Student: How does a nanobody grip a surface where acidic side chains are mixed with greasy patches and exposed backbone?

Tutor: It has to cover the nonpolar parts while compensating each polar group for the water it displaces. That is the problem posed by our target, a DUF1902 domain-containing protein. All structures and binding changes here are computed predictions, not observations.

Student: The target sequence is: MFKPSVLKFANPFNVEVCHDQEENVWVAQCDDLGLVTEAETYEELTERVWEIAPDLFEMNGFIGNPARIRLSFTQEQSYQDRIAL

The starting nanobody is: QVQLQESGGGLVQPGSSLRLSCAASGFIFGFYYMHWVRQAPGKGPEWVSIISAKSSRTNYATSVKGRFSISRDNPSKTLYLQMNSLRPEDSAVYYCARQRPGYPFQDRGLESLDYRGQGTQVTVSS

Predicted complex (target, then binder):
């Protein structure tokens, strides 16, 4: 079975991540998905992002299978952030 | 401690412009979606506008669309509302507010907000 000849490939959605030292929380945001979320640990944060990203994909009307979305996690750390962990 | 401080309100004539500012501290400002909400005397709060963390998405209440413009400057941790063509019905206390983490950009209910400032009064006198 042949698929249509024109394919559009979406780049991964970029999820920015940081650690807020003062509130002791990890924060993630992605403007393209309309996503902002927090968690106490990095692992919990990535789990929460994956829990809600497919729903946000659909809510924003993106074309494609939500189960095939790709996320790129970008994290900035400073020396101060590292020693506080 | 999350802190939000509005400024720039005043008494103006109809058709005038005002620019509101909101200074933020106590959180990583550039990661959170921000809102403006207003409340006229004797009325419930009314959502006005939202801006995403990197300013790539904005939206407005129909009553202000085309007249108001939301913006932010993440390095200075400041949110703005440019209000043009002001009308008497725009008179209210204006609050900046932070979107509660875990709520999507599309949610406009007041329960989606976790912090607001003390507000700045805008009075448009005919």
């Amino acid at each position: 079975m042949f698929k249509p000849s024109v394919l559009k490939f979406a780049n991964p959605f970029n999820v920015e991540v940081c650690h807020d030292q003062e509130e002791n929380v990890w924060v993630a945001q992605c403007d393209d998905l309309g996503l902002v979320t927090e968690a106490e640990t990095y692992e919990e944060l990535t789990e929460r992002v994956w829990e809600i990203a497919p729903d946000l994909f659909e809510m924003n009307g993106f074309i494609g299978n939500p189960a095939r979305i790709r996320l790129s996690f970008t994290q900035e750390q400073s020396y101060q952030d590292r020693i506080a962990l | 401690q999350v802190q939000l401080q509005e400024s720039g309100g005043g008494l103006v004539q109809p058709g005038s412009s005002l620019r509101l500012s909101c200074a933020a501290s106590g959180f990583i400002f550039g990661f959170y979606y921000m809102h403006w909400v207003r409340q006229a005397p004797g009325k419930g709060p009314e959502w006005v506008s939202i801006i995403s963390a990197k300013s790539s998405r904005t939206n407005y209440a129909t009553s202000v669309k085309g007249r108001f413009s939301i913006s932010r400057d993440n390095p200075s941790k400041t949110l703005y509302l440019q209000m043009n063509s002001l009308r008497p019905e725009d008179s209210a206390v204006y609050y900046c507010a932070r979107q509660r983490p875990g709520y999507p950009f599309q949610d406009r209910g007041l329960e989606s907000l976790d912090y607001r400032g003390q507000g700045t009064q805008v009075t448009v006198s005919s």

Numbering runs sequentially along each chain, with no antibody scheme. Each step makes a swap in the template, the best design so far. What does I28L, in CDR1, do to binding?

Tutor: Predicted binding is essentially unchanged. Isoleucine rests against the target's Cys18 and Asp20. Leucine, similarly greasy, does too and also reaches Val27, to no evident benefit. The template keeps Ile28.

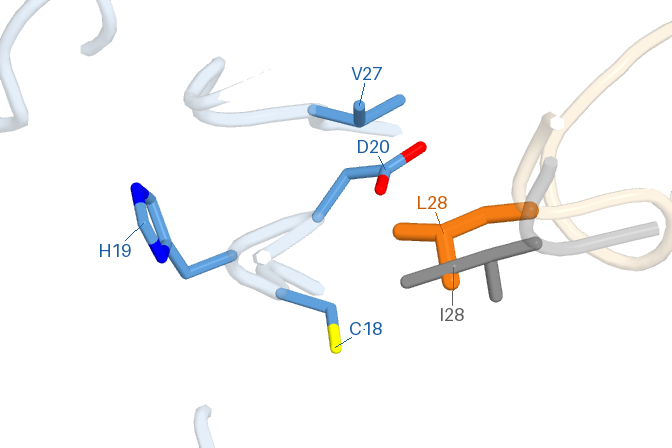
I28L beside target Cys18, Asp20 and Val27, with the old side chain gray, the new one orange and target residues blue. In every panel, a dashed line is a polar contact in that particular model; the text follows the consensus of the predictions, so the two can differ.

Student: Say we put P104N into CDR3. Gain, loss, or no real change?

Tutor: A predicted loss, so proline stays. It lies against the target's Met59, a nonpolar pairing. The asparagine variant cannot be placed reliably, leaving the structural cause uncertain.

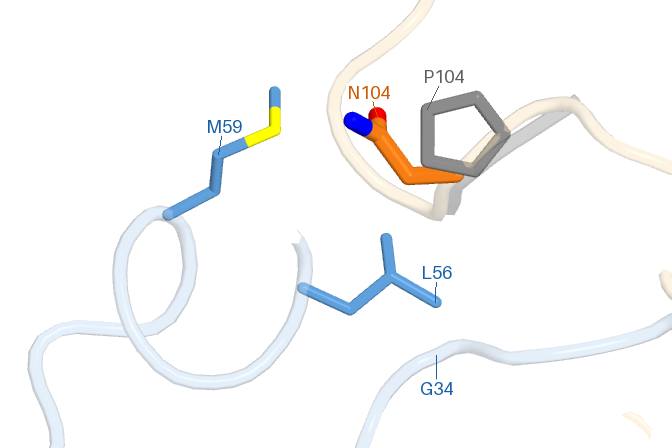
P104N with target Gly34, Leu56 and Met59.

Student: Should I expect S52N, in CDR2, to leave binding intact or change it?

Tutor: Expect a change for the worse. Serine hydrogen-bonds to the target's Asp31. A larger amide may not fit there, but the variant's modelled position is too uncertain to tell. We keep serine.

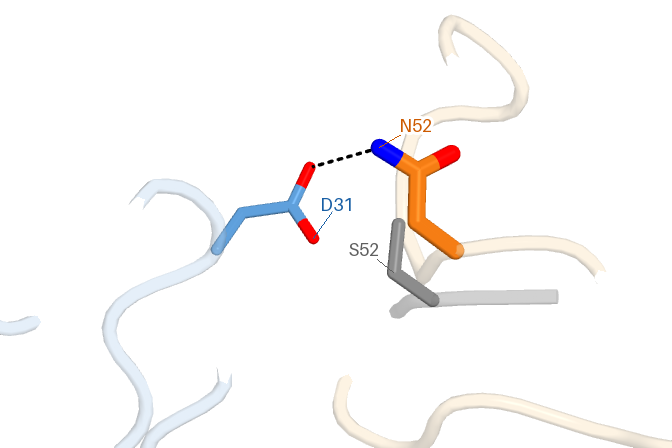
S52N with target Asp31.

Student: Explain what Y33Q does in CDR1.

Tutor: It enhances predicted binding and joins the template. Tyrosine hydrogen-bonds to the target backbone at Cys30 and Leu35 and touches Gly34. Glutamine bonds to the Gly34 backbone instead and lies against Gly34 and Val36. Elsewhere, binder Arg57 gains a bond to the backbone of target Asp32, while binder Ala53 leaves target Gln29. The slimmer, flexible amide may suit this strand better.

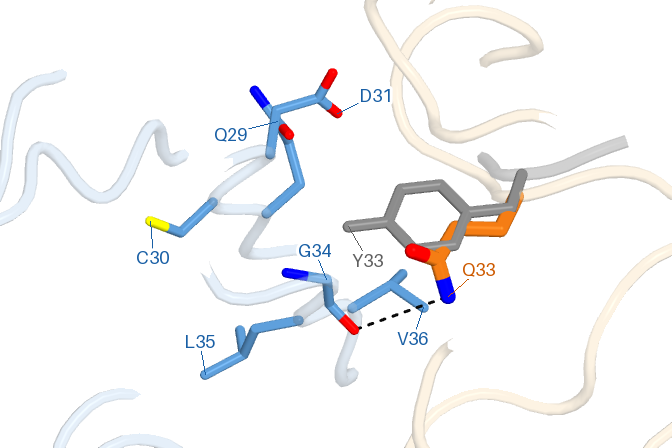
Y33Q with target Cys30, Gly34, Leu35 and Val36.

Student: Suppose we make R57K in CDR2. Gain, loss, or neither?

Tutor: A computed gain, carried forward. Like arginine, lysine hydrogen-bonds to the target's Asn60 and Asp32 backbone, but it also nestles against Asp32. The same charge on a smaller group probably fits more closely.

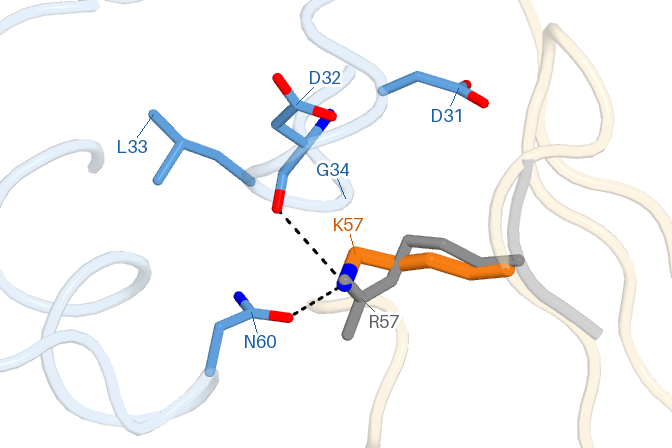
R57K with target Asp32 and Asn60.

Student: On this template, would P104N leave binding intact?

Tutor: It changes predicted binding for the worse, so proline remains. Asparagine keeps proline's contact with target Met59 and adds Leu56, while the backbone of binder Gln1 loses a hydrogen bond to target Glu23. A polar amide may be a poor partner for those greasy helix residues, and proline's ring may also brace CDR3.

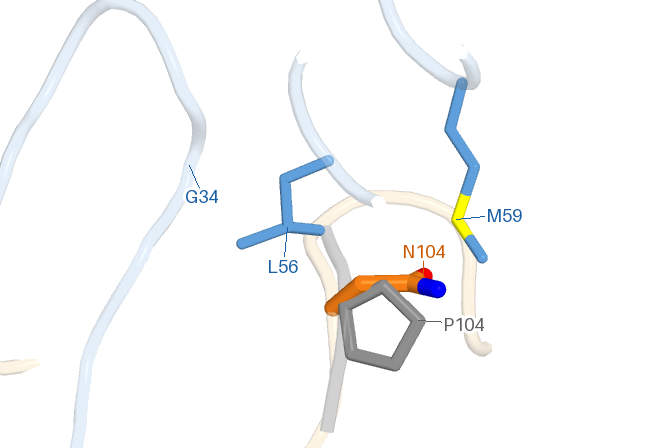
P104N beside target Leu56 and Met59.

Student: What is the effect of F31Q in CDR1?

Tutor: It severely impairs modelled binding. Phenylalanine spreads across the target's Glu16, Val17, Cys18, Val27 and Gln29. Glutamine covers less, though it hydrogen-bonds to the backbone of Glu16 and Val27, and binder Gln1 loses its bond to target Glu23. The new bonds apparently cannot replace a broad ring shielding these strands from water. Phe31 stays in the template.

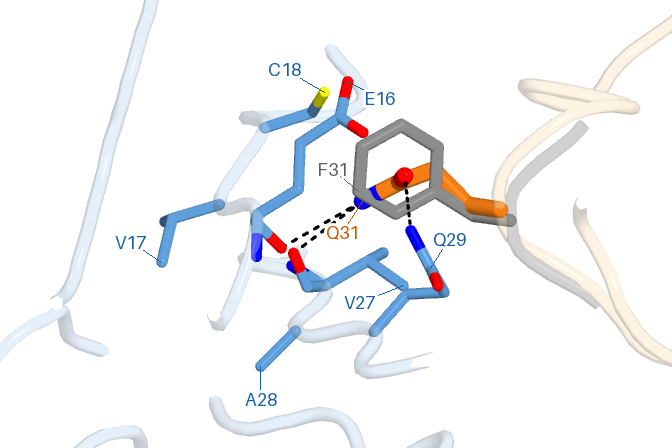
F31Q with target Glu16, Val17, Cys18, Val27 and Gln29.

Student: Say we engineer Q106G into CDR3. Gain, loss, or no real change?

Tutor: A loss in the prediction, so we keep glutamine. It leans on the target's Met59 and hydrogen-bonds to Asn60, whereas glycine makes no lasting contact. Binder Phe105 gains contact with target Gly34, but binder Gln1 and Gln33 lose hydrogen bonds. Removing the side chain seems to disturb more than its own hold on the helix.

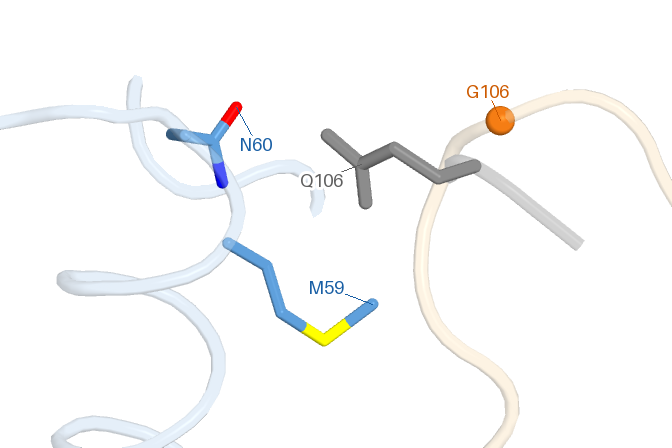
Q106G with target Met59 and Asn60.

Student: Should Y32R, in CDR1, leave binding intact or alter it?

Tutor: Expect a change for the better, and the template takes it. Tyrosine touches the target's Val27 and Val36 and hydrogen-bonds to Glu38. Arginine retains Val27 and forms salt bridges with Glu23 and Glu38, so its long, positively tipped chain plausibly serves both kinds of surface. Binder Gln1 lets go of target Glu23, but binder Val2 and Phe27 settle against it, and the backbone of binder Ile28 bonds to target Asp20.

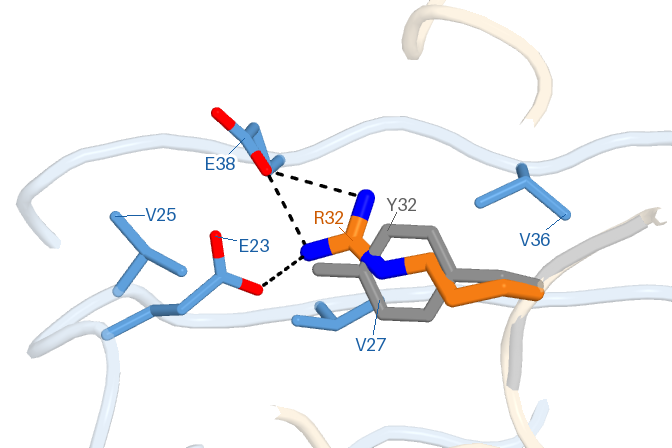
Y32R with target Glu23, Val27, Val36 and Glu38.

Student: And what does I28R do in the same loop?

Tutor: It leaves computed binding about the same, so isoleucine stays. Both residues touch target Cys18 and Asp20 and bond to Asp20 through their own backbone. No salt bridge appears, which suggests that merely placing a positive charge near an acid is not enough.

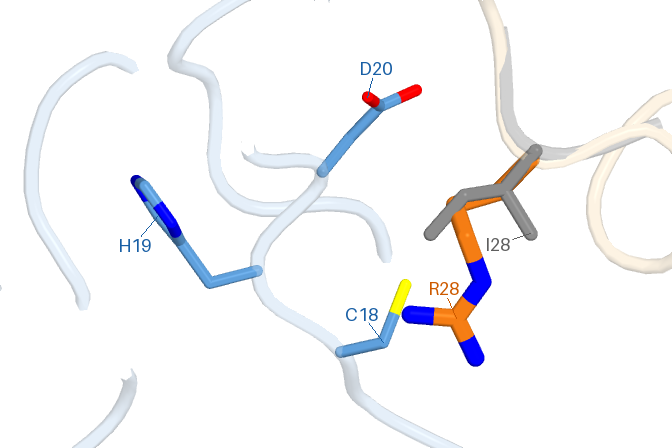
I28R with target Cys18, His19 and Asp20.

Student: With S52M in CDR2, do we gain, lose, or stay level?

Tutor: We lose predicted binding, and serine is retained. Methionine touches target Asp31 and Gly34 but gives up serine's hydrogen bond to Asp31. Binder Gln99 and Pro104 pick up contacts, while binder Ser55 loses its backbone bond to that aspartate and binder Gln106 leaves the helix. Together with S52N, this suggests the position needs a small hydrogen-bond donor.

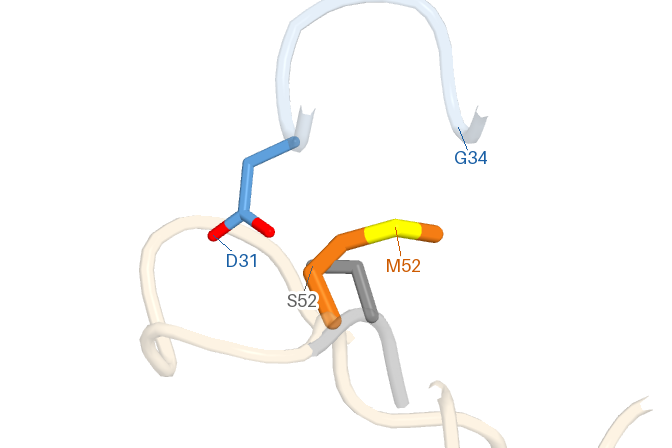
S52M with target Asp31 and Gly34.

Student: Would P101Y, in CDR3, preserve binding or change it?

Tutor: The prediction is a change for the worse. Proline sits on target Thr37 and Glu38. Tyrosine leaves Thr37, hydrogen-bonds to Asp20 and reaches Glu23, Val27 and Val36. In the binder, Arg32 gains a salt bridge and Phe105 a backbone bond, but Val2, Phe27 and Ile28 lose packing, and Asp114 comes near the like-charged target Glu23. Those costs may outweigh the additions. Proline stays.

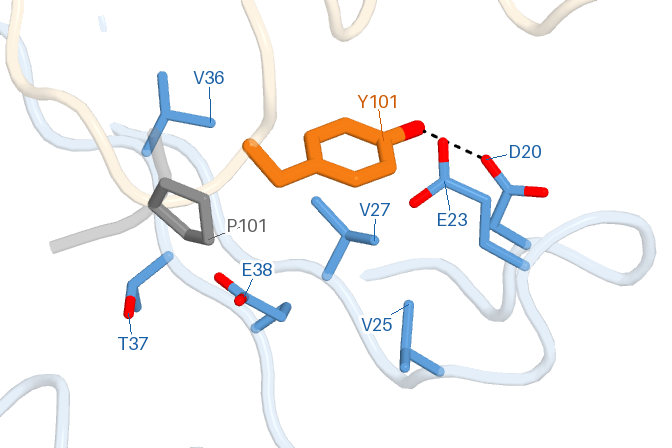
P101Y with target Asp20, Glu23, Val27, Val36, Thr37 and Glu38.

Student: Explain how K54H, in CDR2, affects binding.

Tutor: Modelled binding hardly moves, and the template keeps lysine. Its salt bridge with target Glu16 gives way to histidine's hydrogen bonds with Glu16 and Gln29, while the backbone bond to target Asp31 survives. That looks like an even trade.

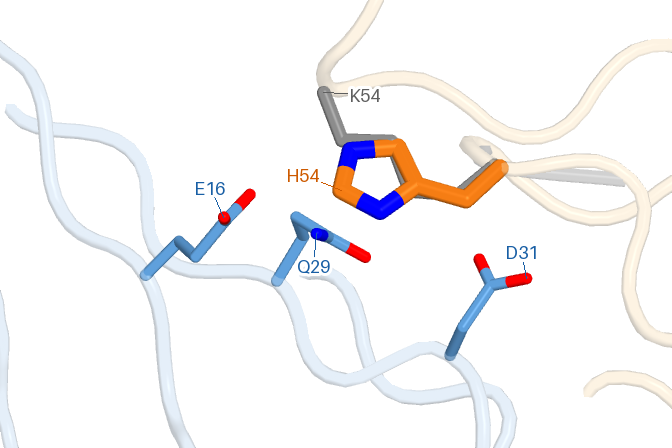
K54H with target Glu16, Gln29 and Asp31.

Student: Say we introduce G26D in CDR1. Gain, loss, or neither?

Tutor: No real change is predicted, so glycine remains. Its backbone hydrogen bond to target Glu22 disappears, and aspartate puts a negative charge near that acid. Both sound costly, so the contacts do not explain this result.

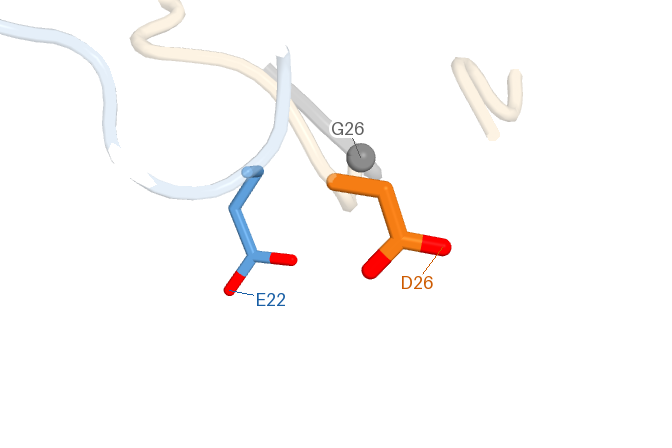
G26D with target Glu22.

Student: Should I expect binding to stay the same with K57Y in CDR2?

Tutor: Expect it to worsen. Lysine touches target Asp32 and bonds to Asn60, while tyrosine finds no stable partner. Binder Pro104 reaches target Leu56, but binder Gln33 loses its hydrogen bond and binder Gln106 its helix contacts. A bulky neutral ring seems ill suited to this acidic spot, and we keep lysine.

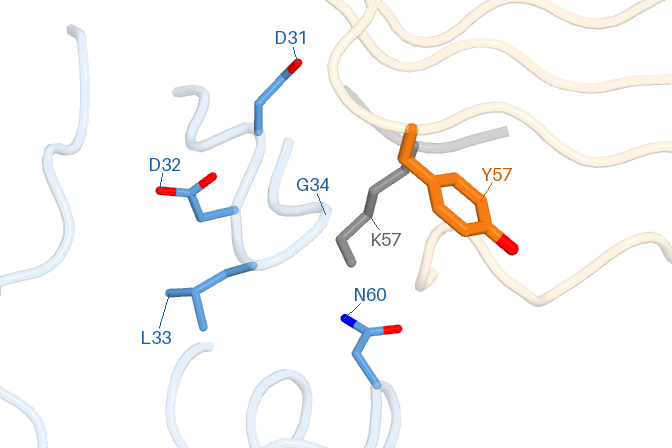
K57Y with target Asp31, Asp32 and Asn60.

Student: What does G26L do, back in CDR1?

Tutor: It leaves predicted binding about level and is not adopted. Leucine only grazes target Glu22 and Glu23, without glycine's backbone bond. Since aspartate is tolerated too, that bond probably contributes little.

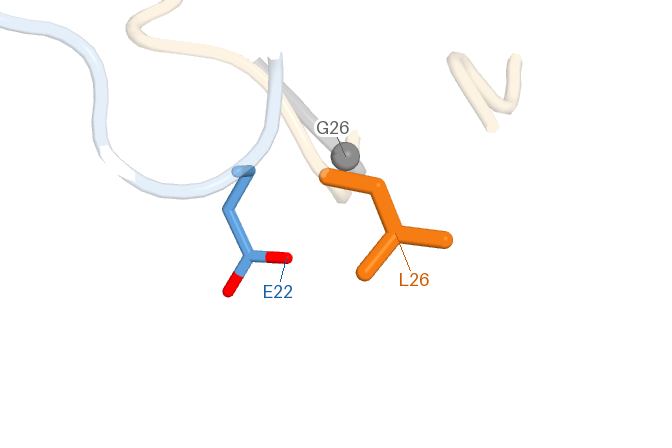
G26L with target Glu22.

Student: Suppose we make R32V in that loop. Gain, loss, or no real change?

Tutor: A large computed loss, so arginine stays. Valine has no persistent contact, forfeiting the salt bridges to target Glu23 and Glu38 and the packing against Val27. The contacts that binder Val2, Phe27 and Ile28 gain with arginine vanish too, suggesting that it anchors its neighbours.

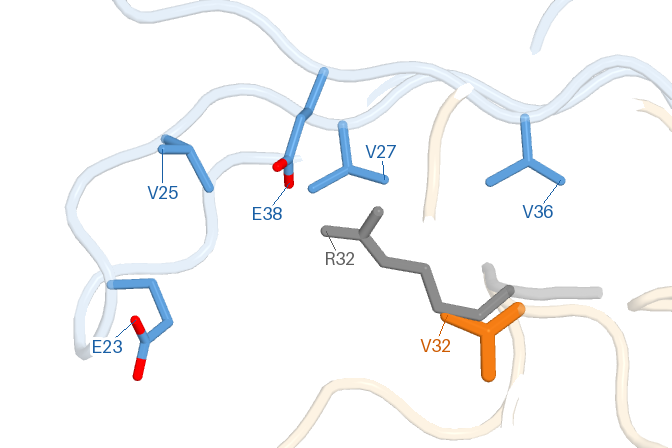
R32V with target Glu23, Val27 and Glu38.

Student: Would R32I leave binding intact or change it?

Tutor: It makes predicted binding far worse. Isoleucine merely brushes target Val27 and Val36 and cannot form arginine's salt bridges, while binder Val2, Phe27 and Ala53 lose packing. Like valine, it appears to lack the necessary reach and charge. The template keeps Arg32.

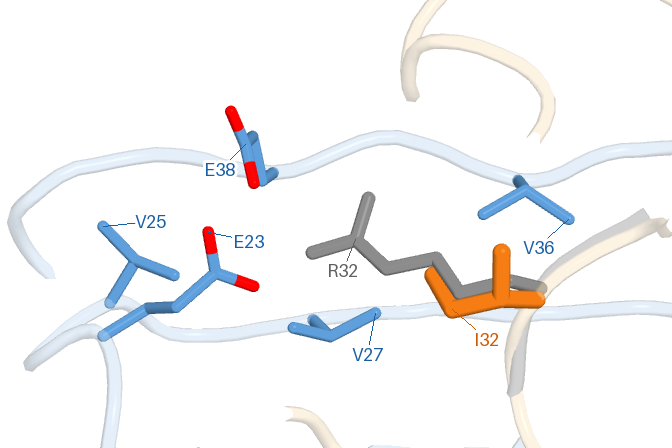
R32I with target Glu23, Val27, Val36 and Glu38.

Student: Which design comes out best overall?

Tutor: The one carrying Y33Q, R57K and Y32R. It is predicted to bind far better than the start, with a confidently modelled interface. Its sequence is: QVQLQESGGGLVQPGSSLRLSCAASGFIFGFRQMHWVRQAPGKGPEWVSIISAKSSKTNYATSVKGRFSISRDNPSKTLYLQMNSLRPEDSAVYYCARQRPGYPFQDRGLESLDYRGQGTQVTVSS

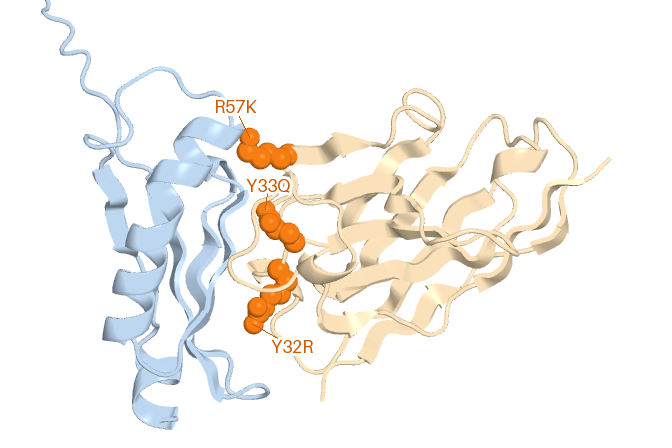
The final complex, with the target pale blue, the binder pale orange and the side chains that differ from the start as orange spheres.

Student: So what does this target want from a binder?

Tutor: In CDR1, the predictions favor a broad ring, Phe31, across the target's strands, a long positive side chain, Arg32, bridging target Glu23 and Glu38, and a slim amide, Gln33, at the backbone of target Gly34. In CDR2 they favor small Ser52 bonding to target Asp31, and flexible Lys57 at target Asp32 and Asn60. In CDR3, they favor compact Pro101 on the strand, with Pro104 and Gln106 against the helix bearing target Met59 and Asn60.

Binder positions 26, 28 and 54 tolerate the swaps tried. The predictions argue against amides at binder positions 31 and 104, short greasy side chains at 32, extra bulk at 52, tyrosine at 57 or 101, and removing the side chain at 106. They also caution against judging a swap by the contacts it adds without checking what it displaces.